Scientist: The target is the small, acid-soluble spore protein Tlp from Bacillales.

Its sequence is: MTKHNQPKPDDRSDNVEKLQDNIQNTIENMEEAEASMETASEEQKQAIQQKNERRRESIKGMREEASDEAHDH

The starting antibody Fv, numbered sequentially along each chain, is: VH: QVQLRESGPGLVKPSQTLSLTCTVSGDLDIDDLFSLNWIRQRPGRGLEWIGYISFIGLKRYNPSLRSRIAISLETAKNQLSLRLSSVSAADTAIYYCARITIFMMETGTHRLIEFWGQGTLVTVSS VL: DIQMTQSPSSLSASVGDRVTITCRASHNVYPKLNWYQQKPGKAPKLLIYARSNLKSGVPSRFSGSGSRTDFTLTISSLQPEDFAAYYCQQATYRQVTFGQGTRLEIK

Modelled complex:
């Protein structure tokens, strides 16, 4: 007895919502890491910058996927 | 091109709740990263951020006003709302809605106010 | 909580003058600092983002600089349309903070 699997049209799909949630969380993680650099050693700053570079690329990929999902329907 | 327009009463009595709405129109891409913000400017004073609702519905408020603020978004109408409770003369201000664009550069995450409404004056007076 | 302090709070200058406005943050926000111009009766508009990038359409006489907590907005040769209020601003996902503003008046 489950009639909750109806397709969800319009504004955003469930996949787009999940991508946007992941983007938001990644942005918050990047900003927390950026704030921690104020008290970080130079070695720690480099590690943070490298991790945030990977996060930035991940966000770019998720944004492209969300756009593709919206346009494919 | 995003457009924002505030509306609401120009006069509110002390101790009542100030209620404003902002209609958001224009091209809104599904992959945009943004927040919808309320900002006010009291007479002779600078800009003061009130709070926002993000593109996923996450809310953040100015700590100095947090206990009195309620912000919501009716997505079907693209209508941002502000309620500010227990107002006094100190809440007399021009109220702006504004859209912050979020983007990433090598230098970090940047948040800038790219779109502003024209503002609406709210006077709190008995 | 991040505080932003602008100086001066007001100044008078003549057309053609070079003007410098400063903004100090209580925490290192480099380079995530924006500048806005507000003319009387109008909403603010973005001038400079990410410390030194001019928004499209902003005249090149405007420039921004700074490091760590200390930032400046410079207008190299004032024009009549530059008399306005100026605000610095930073933001994170937690909050948005403005400086208290600098009112630039014609002498």
């Amino acid at each position: 007895m489950t009639k909750h699997n109806q397709p969800k049209p319009d504004d955003r799909s469930d996949n787009v919502e999940k991508l946007q949630d992941n983007i938001q969380n990644t942005i918050e993680n990047m900003e927390e890491a950026e704030a921690s650099m104020e008290t970080a050693s130079e070695e720690q700053k480099q590690a943070i910058q490298q991790k945030n570079e990977r996060r930035r690329e991940s966000i770019k990929g998720m944004r492209e996927e969300a756009s593709d999902e919206a346009h494919d329907h | 091109q995003v457009q924002l327009r505030e509306s609401g009463p120009g006069l509110v009595k002390p101790s009542q709740t100030l209620s404003l709405t902002c209609t958001v129109s224009g091209d809104l891409d599904i992959d945009d990263l943004f927040s919808l913000n309320w900002i006010r400017q009291r007479p002779g004073r600078g800009l003061e951020w009130i709070g926002y609702i993000s593109f996923i519905g996450l809310k953040r408020y100015n700590p100095s006003l947090r206990s009195r603020i309620a912000i919501s978004l009716e997505t079907a109408k693209n209508q941002l709302s502000l309620r500010l409770s227990s107002v006094s003369a100190a809440d007399t201000a021009i109220y702006y809605c504004a859209r912050i664009t979020i983007f990433m550069m090598e230098t970090g995450t940047h948040r800038l106010i790219e779109f502003w409404g024209q503002g609406t004056l709210v006077t709190v007076s008995s | 909580d991040i505080q932003m302090t602008q100086s001066p709070s007001s100044l008078s200058a003549s057309v053609g003058d070079r003007v410098t406005i400063t903004c100090r943050a209580s925490h290192n926000v480099y380079p995530k600092l924006n500048w806005y111009q507000q003319k009387p009766g109008k909403a603010p508009k973005l001038l400079i983002y990410a410390r030194s990038n001019l928004k499209s359409g902003v005249p090149s006489r405007f420039s921004g600089s700074g490091s760590r907590t200390d930032f400046t907005l410079t207008i190299s040769s004032l024009q009549p349309e530059d008399f306005a209020a100026y605000y610095c601003q930073q933001a994170t996902y937690r909050q948005v903070t403005f400086g208290q503003g600098t009112r630039l008046e014609i002498k």

Colleague: Every structure and outcome here comes from a model's prediction, and none from an experiment.

Scientist: What does light-chain Y30L do? That CDR-L1 tyrosine has no stable contact with the target.

Colleague: It comes out ahead in the prediction and becomes the current lead. The leucine rests against the target's E34. Glutamate has a short hydrocarbon stem below its charge, and leucine may fit against it better than the ring does.

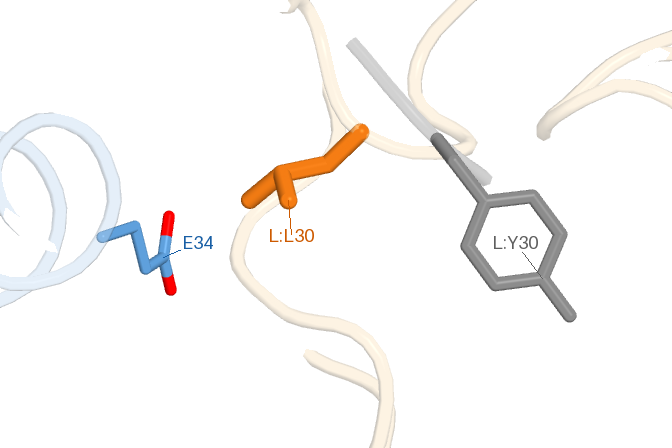
Light-chain Y30L beside the target's E34, with the old side chain in gray, the new one in orange and target residues in blue. In every panel, a dashed line is a polar contact in that particular model; the text counts only contacts that most of the models share.

Scientist: Heavy-chain M104, in CDR-H3, lies against the target's M30, R56 and I59. How does M104F fare?

Colleague: By the model, it is more likely to bind, so it joins Y30L in the current lead. Phenylalanine keeps those neighbors and adds the target's I27. A broad, rigid ring probably covers this largely hydrophobic patch better than a flexible methionine.

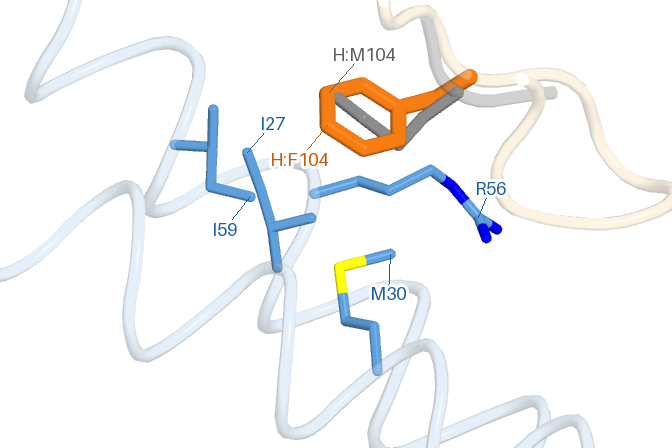
Heavy-chain M104F among the target's I27, M30, R56 and I59.

Scientist: And light-chain N28S+K32P+R94S? N28 touches the target's E38, while K32 and R94 form salt bridges with its E34 and E32, respectively.

Colleague: That mutant falls far behind in the prediction, and the model cannot place it reliably. Removing positive charges that face an acidic surface is a plausible cause, but proline could also distort CDR-L1. The mutations come together, so none can be singled out.

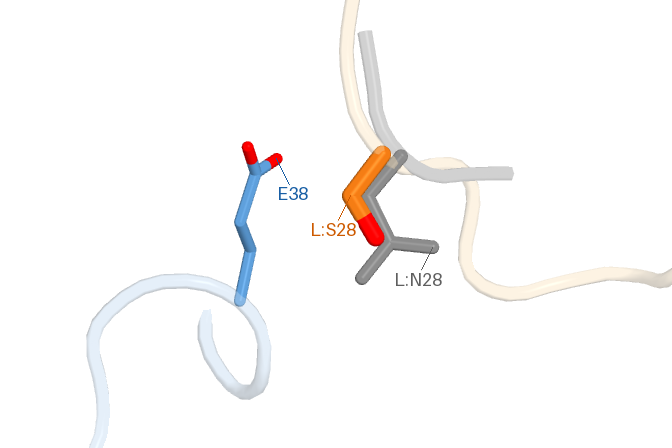
Light-chain N28S near the target's E38, overlaid on the current lead's pose.

Scientist: What about heavy-chain I30M+L33R+S54R? In CDR-H1, I30 contacts the target's V16 and A70 and hydrogen-bonds to Q20 through the backbone, while L33 contacts I23 and R63. S54, in CDR-H2, grazes Q24.

Colleague: The model finds it less likely to bind. The pose moves, the methionine has no lasting contact, and the arginine at 33 touches R63 but not I23. Heavy-chain R54 hydrogen-bonds to Q24 and D32 gains a salt bridge to R63, but heavy-chain D31 loses R63 and F55 loses Q24. The new polar contacts apparently do not repay the disrupted fit.

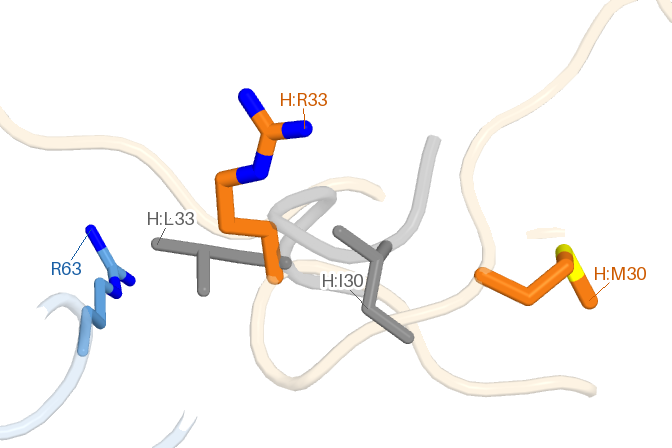
Heavy-chain I30M+L33R with the target's R63, the earlier binder overlaid on the mutant's pose.

Scientist: Suppose that same leucine, against I23 and R63, changes alone, as heavy-chain L33D.

Colleague: The prediction puts it far behind. Aspartate forms a salt bridge with the target's R63, but the I23 contact goes, and heavy-chain I30 lets go of V16, Q20 and A70. A charge beside a hydrophobic patch may be costly enough to unsettle the whole loop.

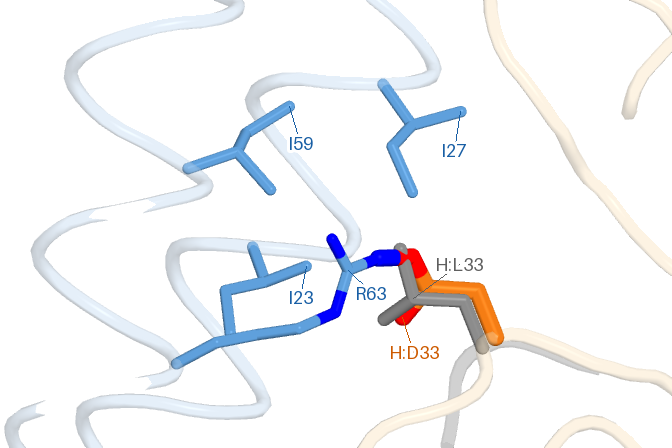
Heavy-chain L33D with the target's I23, I27, I59 and R63.

Scientist: Heavy-chain T109, in CDR-H3, sits against the target's E31 and hydrogen-bonds to E34 through both backbone and side chain. What happens with T109N?

Colleague: It is much less likely to bind, by the model, and no trustworthy pose emerges. Asparagine is polar too, but lacks threonine's hydroxyl and branched shape. The site probably depends on that particular geometry.

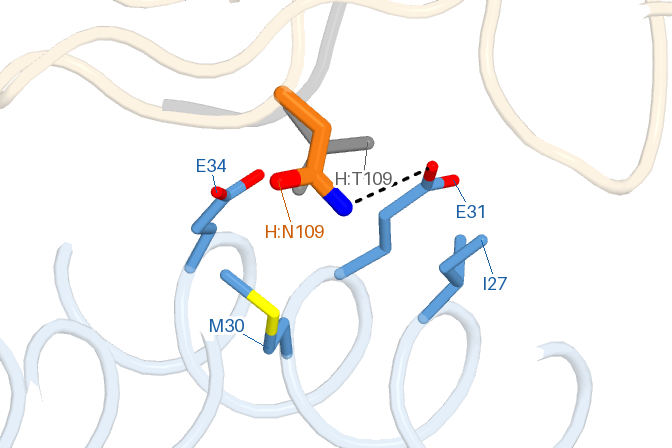
Heavy-chain T109N near the target's I27, M30, E31 and E34.

Scientist: How about light-chain T92K, in CDR-L3? The threonine only brushes the target's E31.

Colleague: This one lands far behind in the prediction, with its placement uncertain. Lysine complements an acidic surface in charge, but may be too long for this spot. Without a dependable pose, that remains a guess.

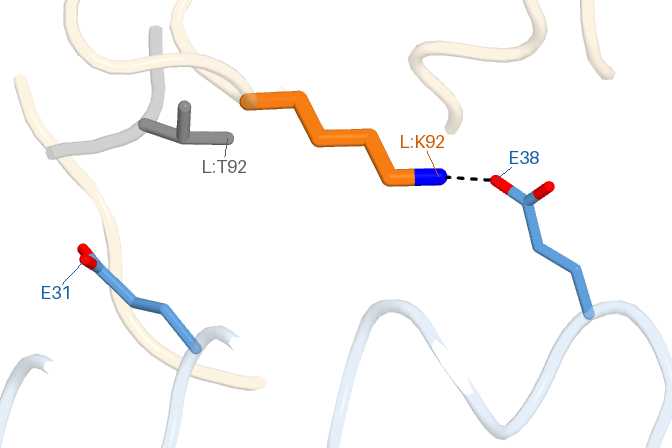
Light-chain T92K near the target's E31 and E38.

Scientist: Take heavy-chain L58Y+I102M with light-chain Y93F. L58, in CDR-H2, skims the target's Q24 and E28, and I102, in CDR-H3, contacts I27. Y93, in CDR-L3, lies along E28, E31 and E32, hydrogen-bonding to E32 and, through the backbone, to E31.

Colleague: Together they come out behind in the prediction. The new tyrosine contacts Q24 and the methionine keeps I27, while phenylalanine, lacking the hydroxyl, loses E32. Farther off, heavy-chain I30 loses V16 and Q20, and D31 no longer packs against R63. That loosening of CDR-H1 may matter, though no single mutation can be blamed.

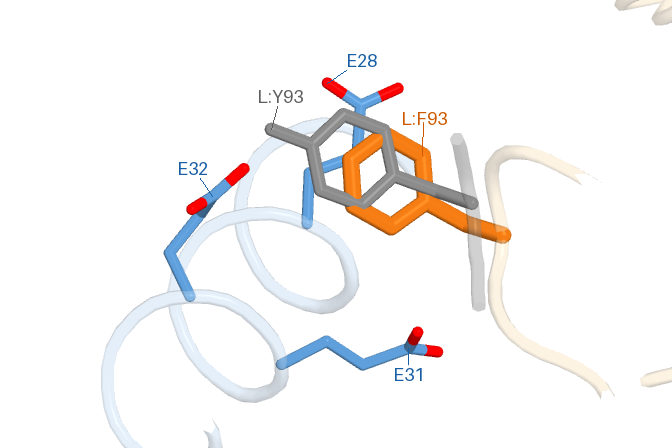
Light-chain Y93F with the target's E28, E31 and E32.

Scientist: Heavy-chain D31, in CDR-H1, touches the target's R63 and S67, with a backbone hydrogen bond to R63. Where does D31T land?

Colleague: Ahead in the prediction, and the current lead takes it on. Threonine preserves those contacts and also reaches A66. The aspartate has no salt bridge to give up, so a small, neutral side chain may simply sit more comfortably against this helix.

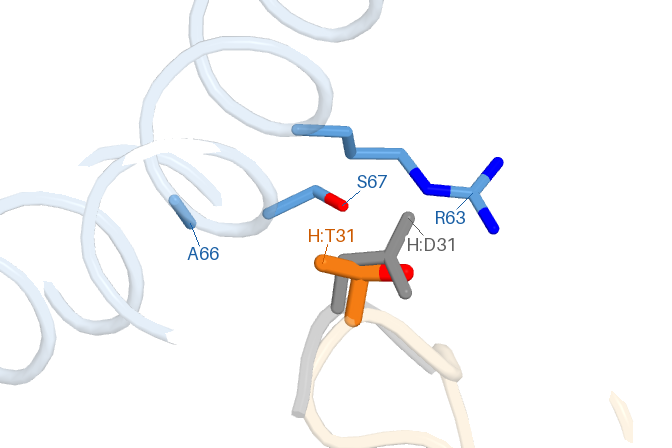
Heavy-chain D31T with the target's R63, A66 and S67.

Scientist: What of heavy-chain G108R? That CDR-H3 glycine hardly meets the target's E34.

Colleague: The model rates it less likely to bind. Arginine leans on E34 without forming a salt bridge, while heavy-chain E106 gains a backbone hydrogen bond to the target's R56 and T107 reaches Q49. Those added contacts don't explain the decline; the loop may need glycine's backbone freedom.

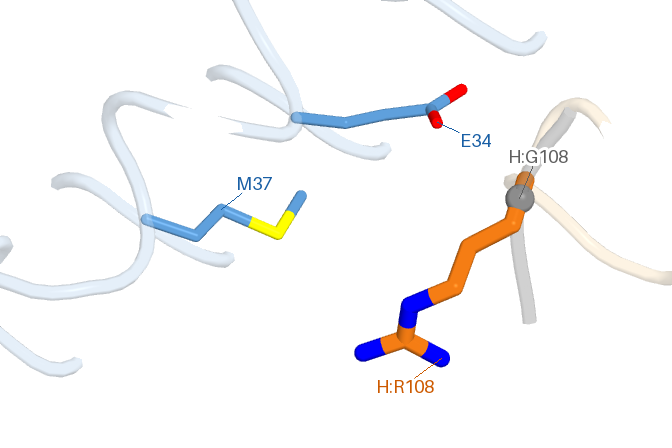
Heavy-chain G108R near the target's E34 and M37.

Scientist: In the same loop, heavy-chain E106 makes no consistent target contact. What does E106G give?

Colleague: It trails the current lead in the prediction. The glycine and heavy-chain F104 both gain backbone hydrogen bonds to the target's R56, and T107 touches Q49. However, heavy-chain T31 stops packing on R63, and light-chain K32 stops packing on E34. A more flexible loop may be gaining local contacts at the expense of the wider fit.

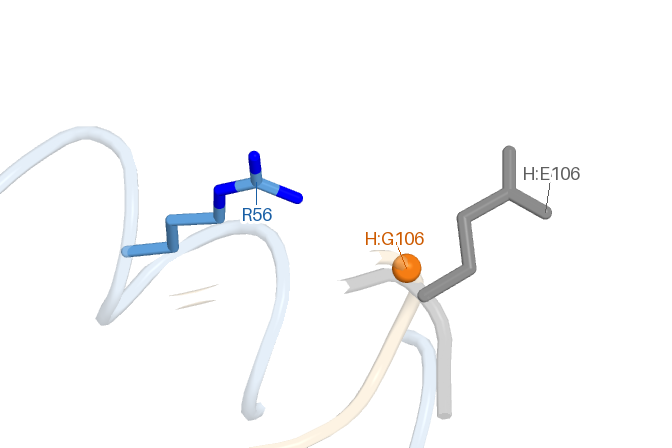
Heavy-chain E106G beside the target's R56.

Scientist: Heavy-chain I56, in CDR-H2, rests on the target's Q20 and Q24. How does I56Y compare?

Colleague: The two are about level in the prediction, so isoleucine stays. Tyrosine keeps Q20 and trades Q24 for E17 and D21. Heavy-chain S54 gains a hydrogen bond to Q24, while light-chain K32 loses its packing on E34. The gains and losses seem to cancel.

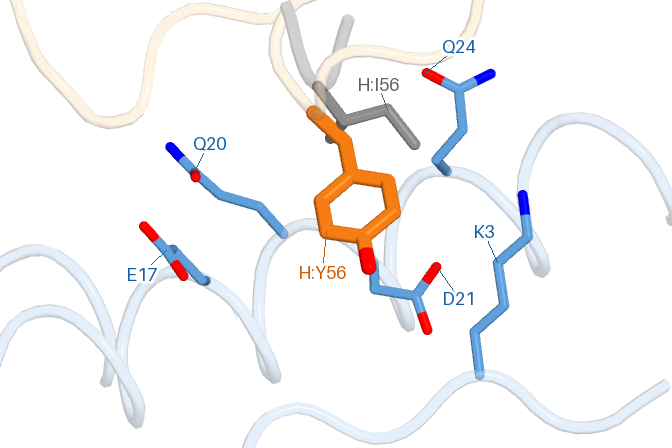
Heavy-chain I56Y with the target's K3, E17, Q20, D21 and Q24.

Scientist: And heavy-chain T31G+T107S with light-chain T92S? T31 contacts the target's R63, A66 and S67, T107 in CDR-H3 holds nothing steadily, and T92 grazes E31.

Colleague: This mutant is less likely to bind, according to the model. Glycine retains only the backbone hydrogen bond to R63, and heavy-chain F55 loses the target's I27. Neither serine alters its position's contacts. Removing the side chain at 31 is a reasonable suspect, but it isn't tested alone.

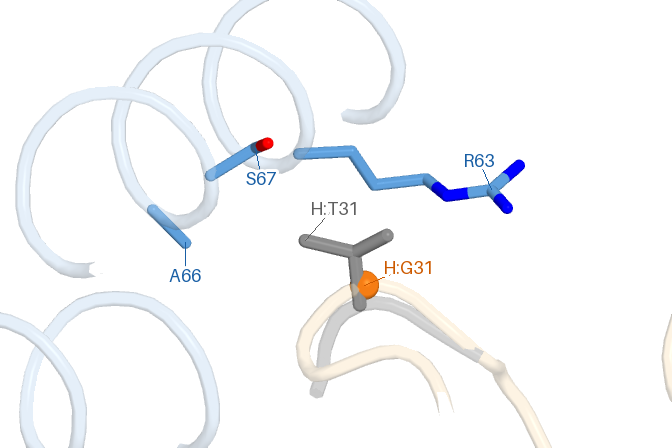
Heavy-chain T31G with the target's R63, A66 and S67.

Scientist: What about heavy-chain I56N+T107S with light-chain Y93S? I56 lies on the target's Q20 and Q24, T107 has no regular partner, and Y93 spans E28, E31 and E32.

Colleague: It moves ahead in the prediction, and all three mutations enter the current lead. Asparagine keeps Q20 and Q24 and hydrogen-bonds to D21. Light-chain S93 gives up E32 but keeps E28 and the backbone bond to E31, adding a side-chain hydrogen bond there. Heavy-chain R60 gains a salt bridge to E28, and S107 remains unengaged. Compact hydrogen-bond donors plausibly suit these acidic residues, though the credit cannot be divided.

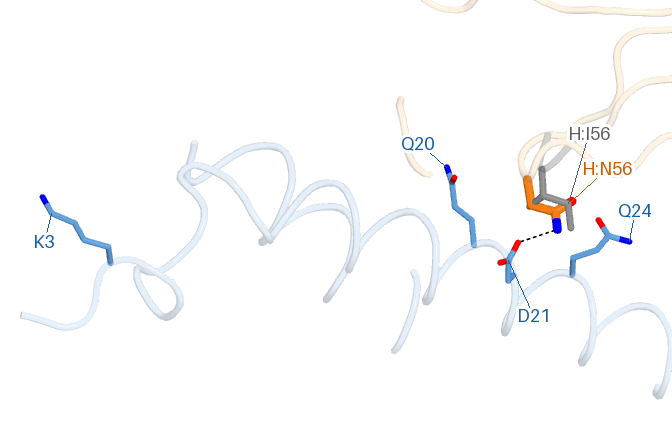
Heavy-chain I56N with the target's K3, Q20, D21 and Q24.

Scientist: Consider heavy-chain I30R+L58F+F104Y. I30 holds the target's V16, Q20 and A70, L58 touches Q24, and F104 covers I27, M30, R56 and I59.

Colleague: The model makes it far less likely to bind. The pose shifts, arginine only skims R63 and S67, and heavy-chain T31 loses its packing on R63, A66 and S67. F58 still meets Q24, but Y104 loses both isoleucines. Adding polar groups at two hydrophobic sites probably hurts, although their effects are not separated.

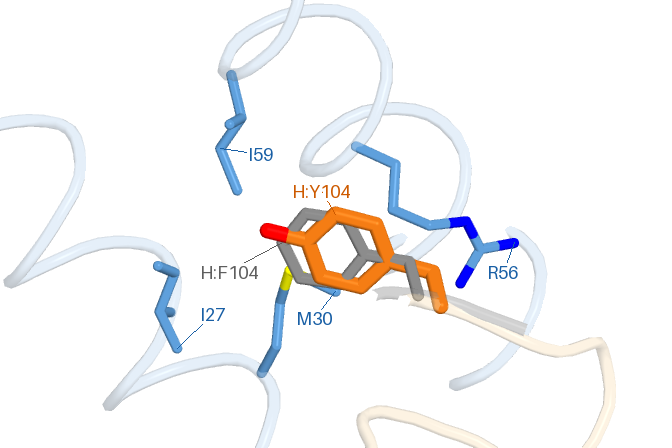
Heavy-chain F104Y with the target's I27, M30, R56 and I59.

Scientist: What if heavy-chain L58, against the target's Q24, changes alone, as L58M?

Colleague: The prediction hardly moves, and leucine is kept. Methionine touches E28 as well as Q24, but extra nonpolar contact with these polar residues seems to be worth little.

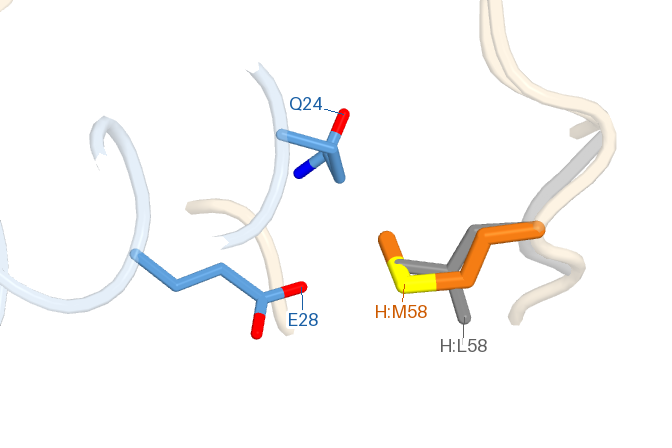
Heavy-chain L58M with the target's Q24 and E28.

Scientist: And heavy-chain T31S? The threonine contacts the target's R63, A66 and S67, with the backbone bond to R63.

Colleague: It is about as likely to bind, by the model, so threonine remains. Serine keeps its hold on R63 but loses A66 and S67. That suggests threonine's advantage over aspartate owes more to being small and neutral than to its additional packing.

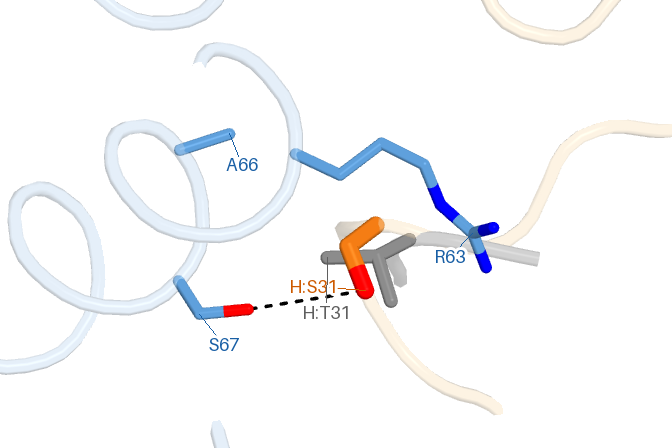
Heavy-chain T31S with the target's R63, A66 and S67.

Scientist: Which design is best overall?

Colleague: The one carrying heavy-chain D31T+I56N+M104F+T107S and light-chain Y30L+Y93S. It comes out far ahead of the start in the prediction, and the model is confident about its interface.

Its sequence is: VH: QVQLRESGPGLVKPSQTLSLTCTVSGDLDITDLFSLNWIRQRPGRGLEWIGYISFNGLKRYNPSLRSRIAISLETAKNQLSLRLSSVSAADTAIYYCARITIFFMESGTHRLIEFWGQGTLVTVSS VL: DIQMTQSPSSLSASVGDRVTITCRASHNVLPKLNWYQQKPGKAPKLLIYARSNLKSGVPSRFSGSGSRTDFTLTISSLQPEDFAAYYCQQATSRQVTFGQGTRLEIK

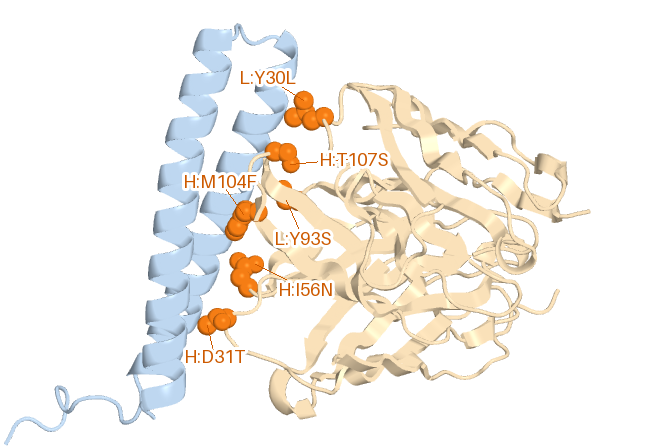
The whole final complex, with the target in pale blue, the binder in pale orange and side chains that differ from the start as orange spheres.

Scientist: So what does this target want from a binder?

Colleague: The predictions favor nonpolar side chains on the hydrophobic parts of its helices: heavy-chain F104 over I27, M30 and I59, F55 and I102 beside I27, and I30 against V16 and A70. Near the target's R63, they favor leucine at heavy-chain 33 and threonine or serine at 31.

Along the polar, acidic stretch, they favor well-placed donors and positive charges. Heavy-chain N56 meets D21, S54 meets Q24, R60 meets E28, R111 meets E31 and T109 meets E34. Light-chain S93 meets E31 and K32 meets E34. Several of these are never tested individually, whereas T109 does not tolerate even asparagine.

The model argues against aspartate at heavy-chain 33, lysine at light-chain 92, and the CDR-H3 mutations G108R and E106G. Mutants that disturb heavy-chain I30 or strip the light-chain salt bridges also fall behind. A new contact, even a salt bridge, is not in itself a predicted gain, especially when contacts elsewhere are lost.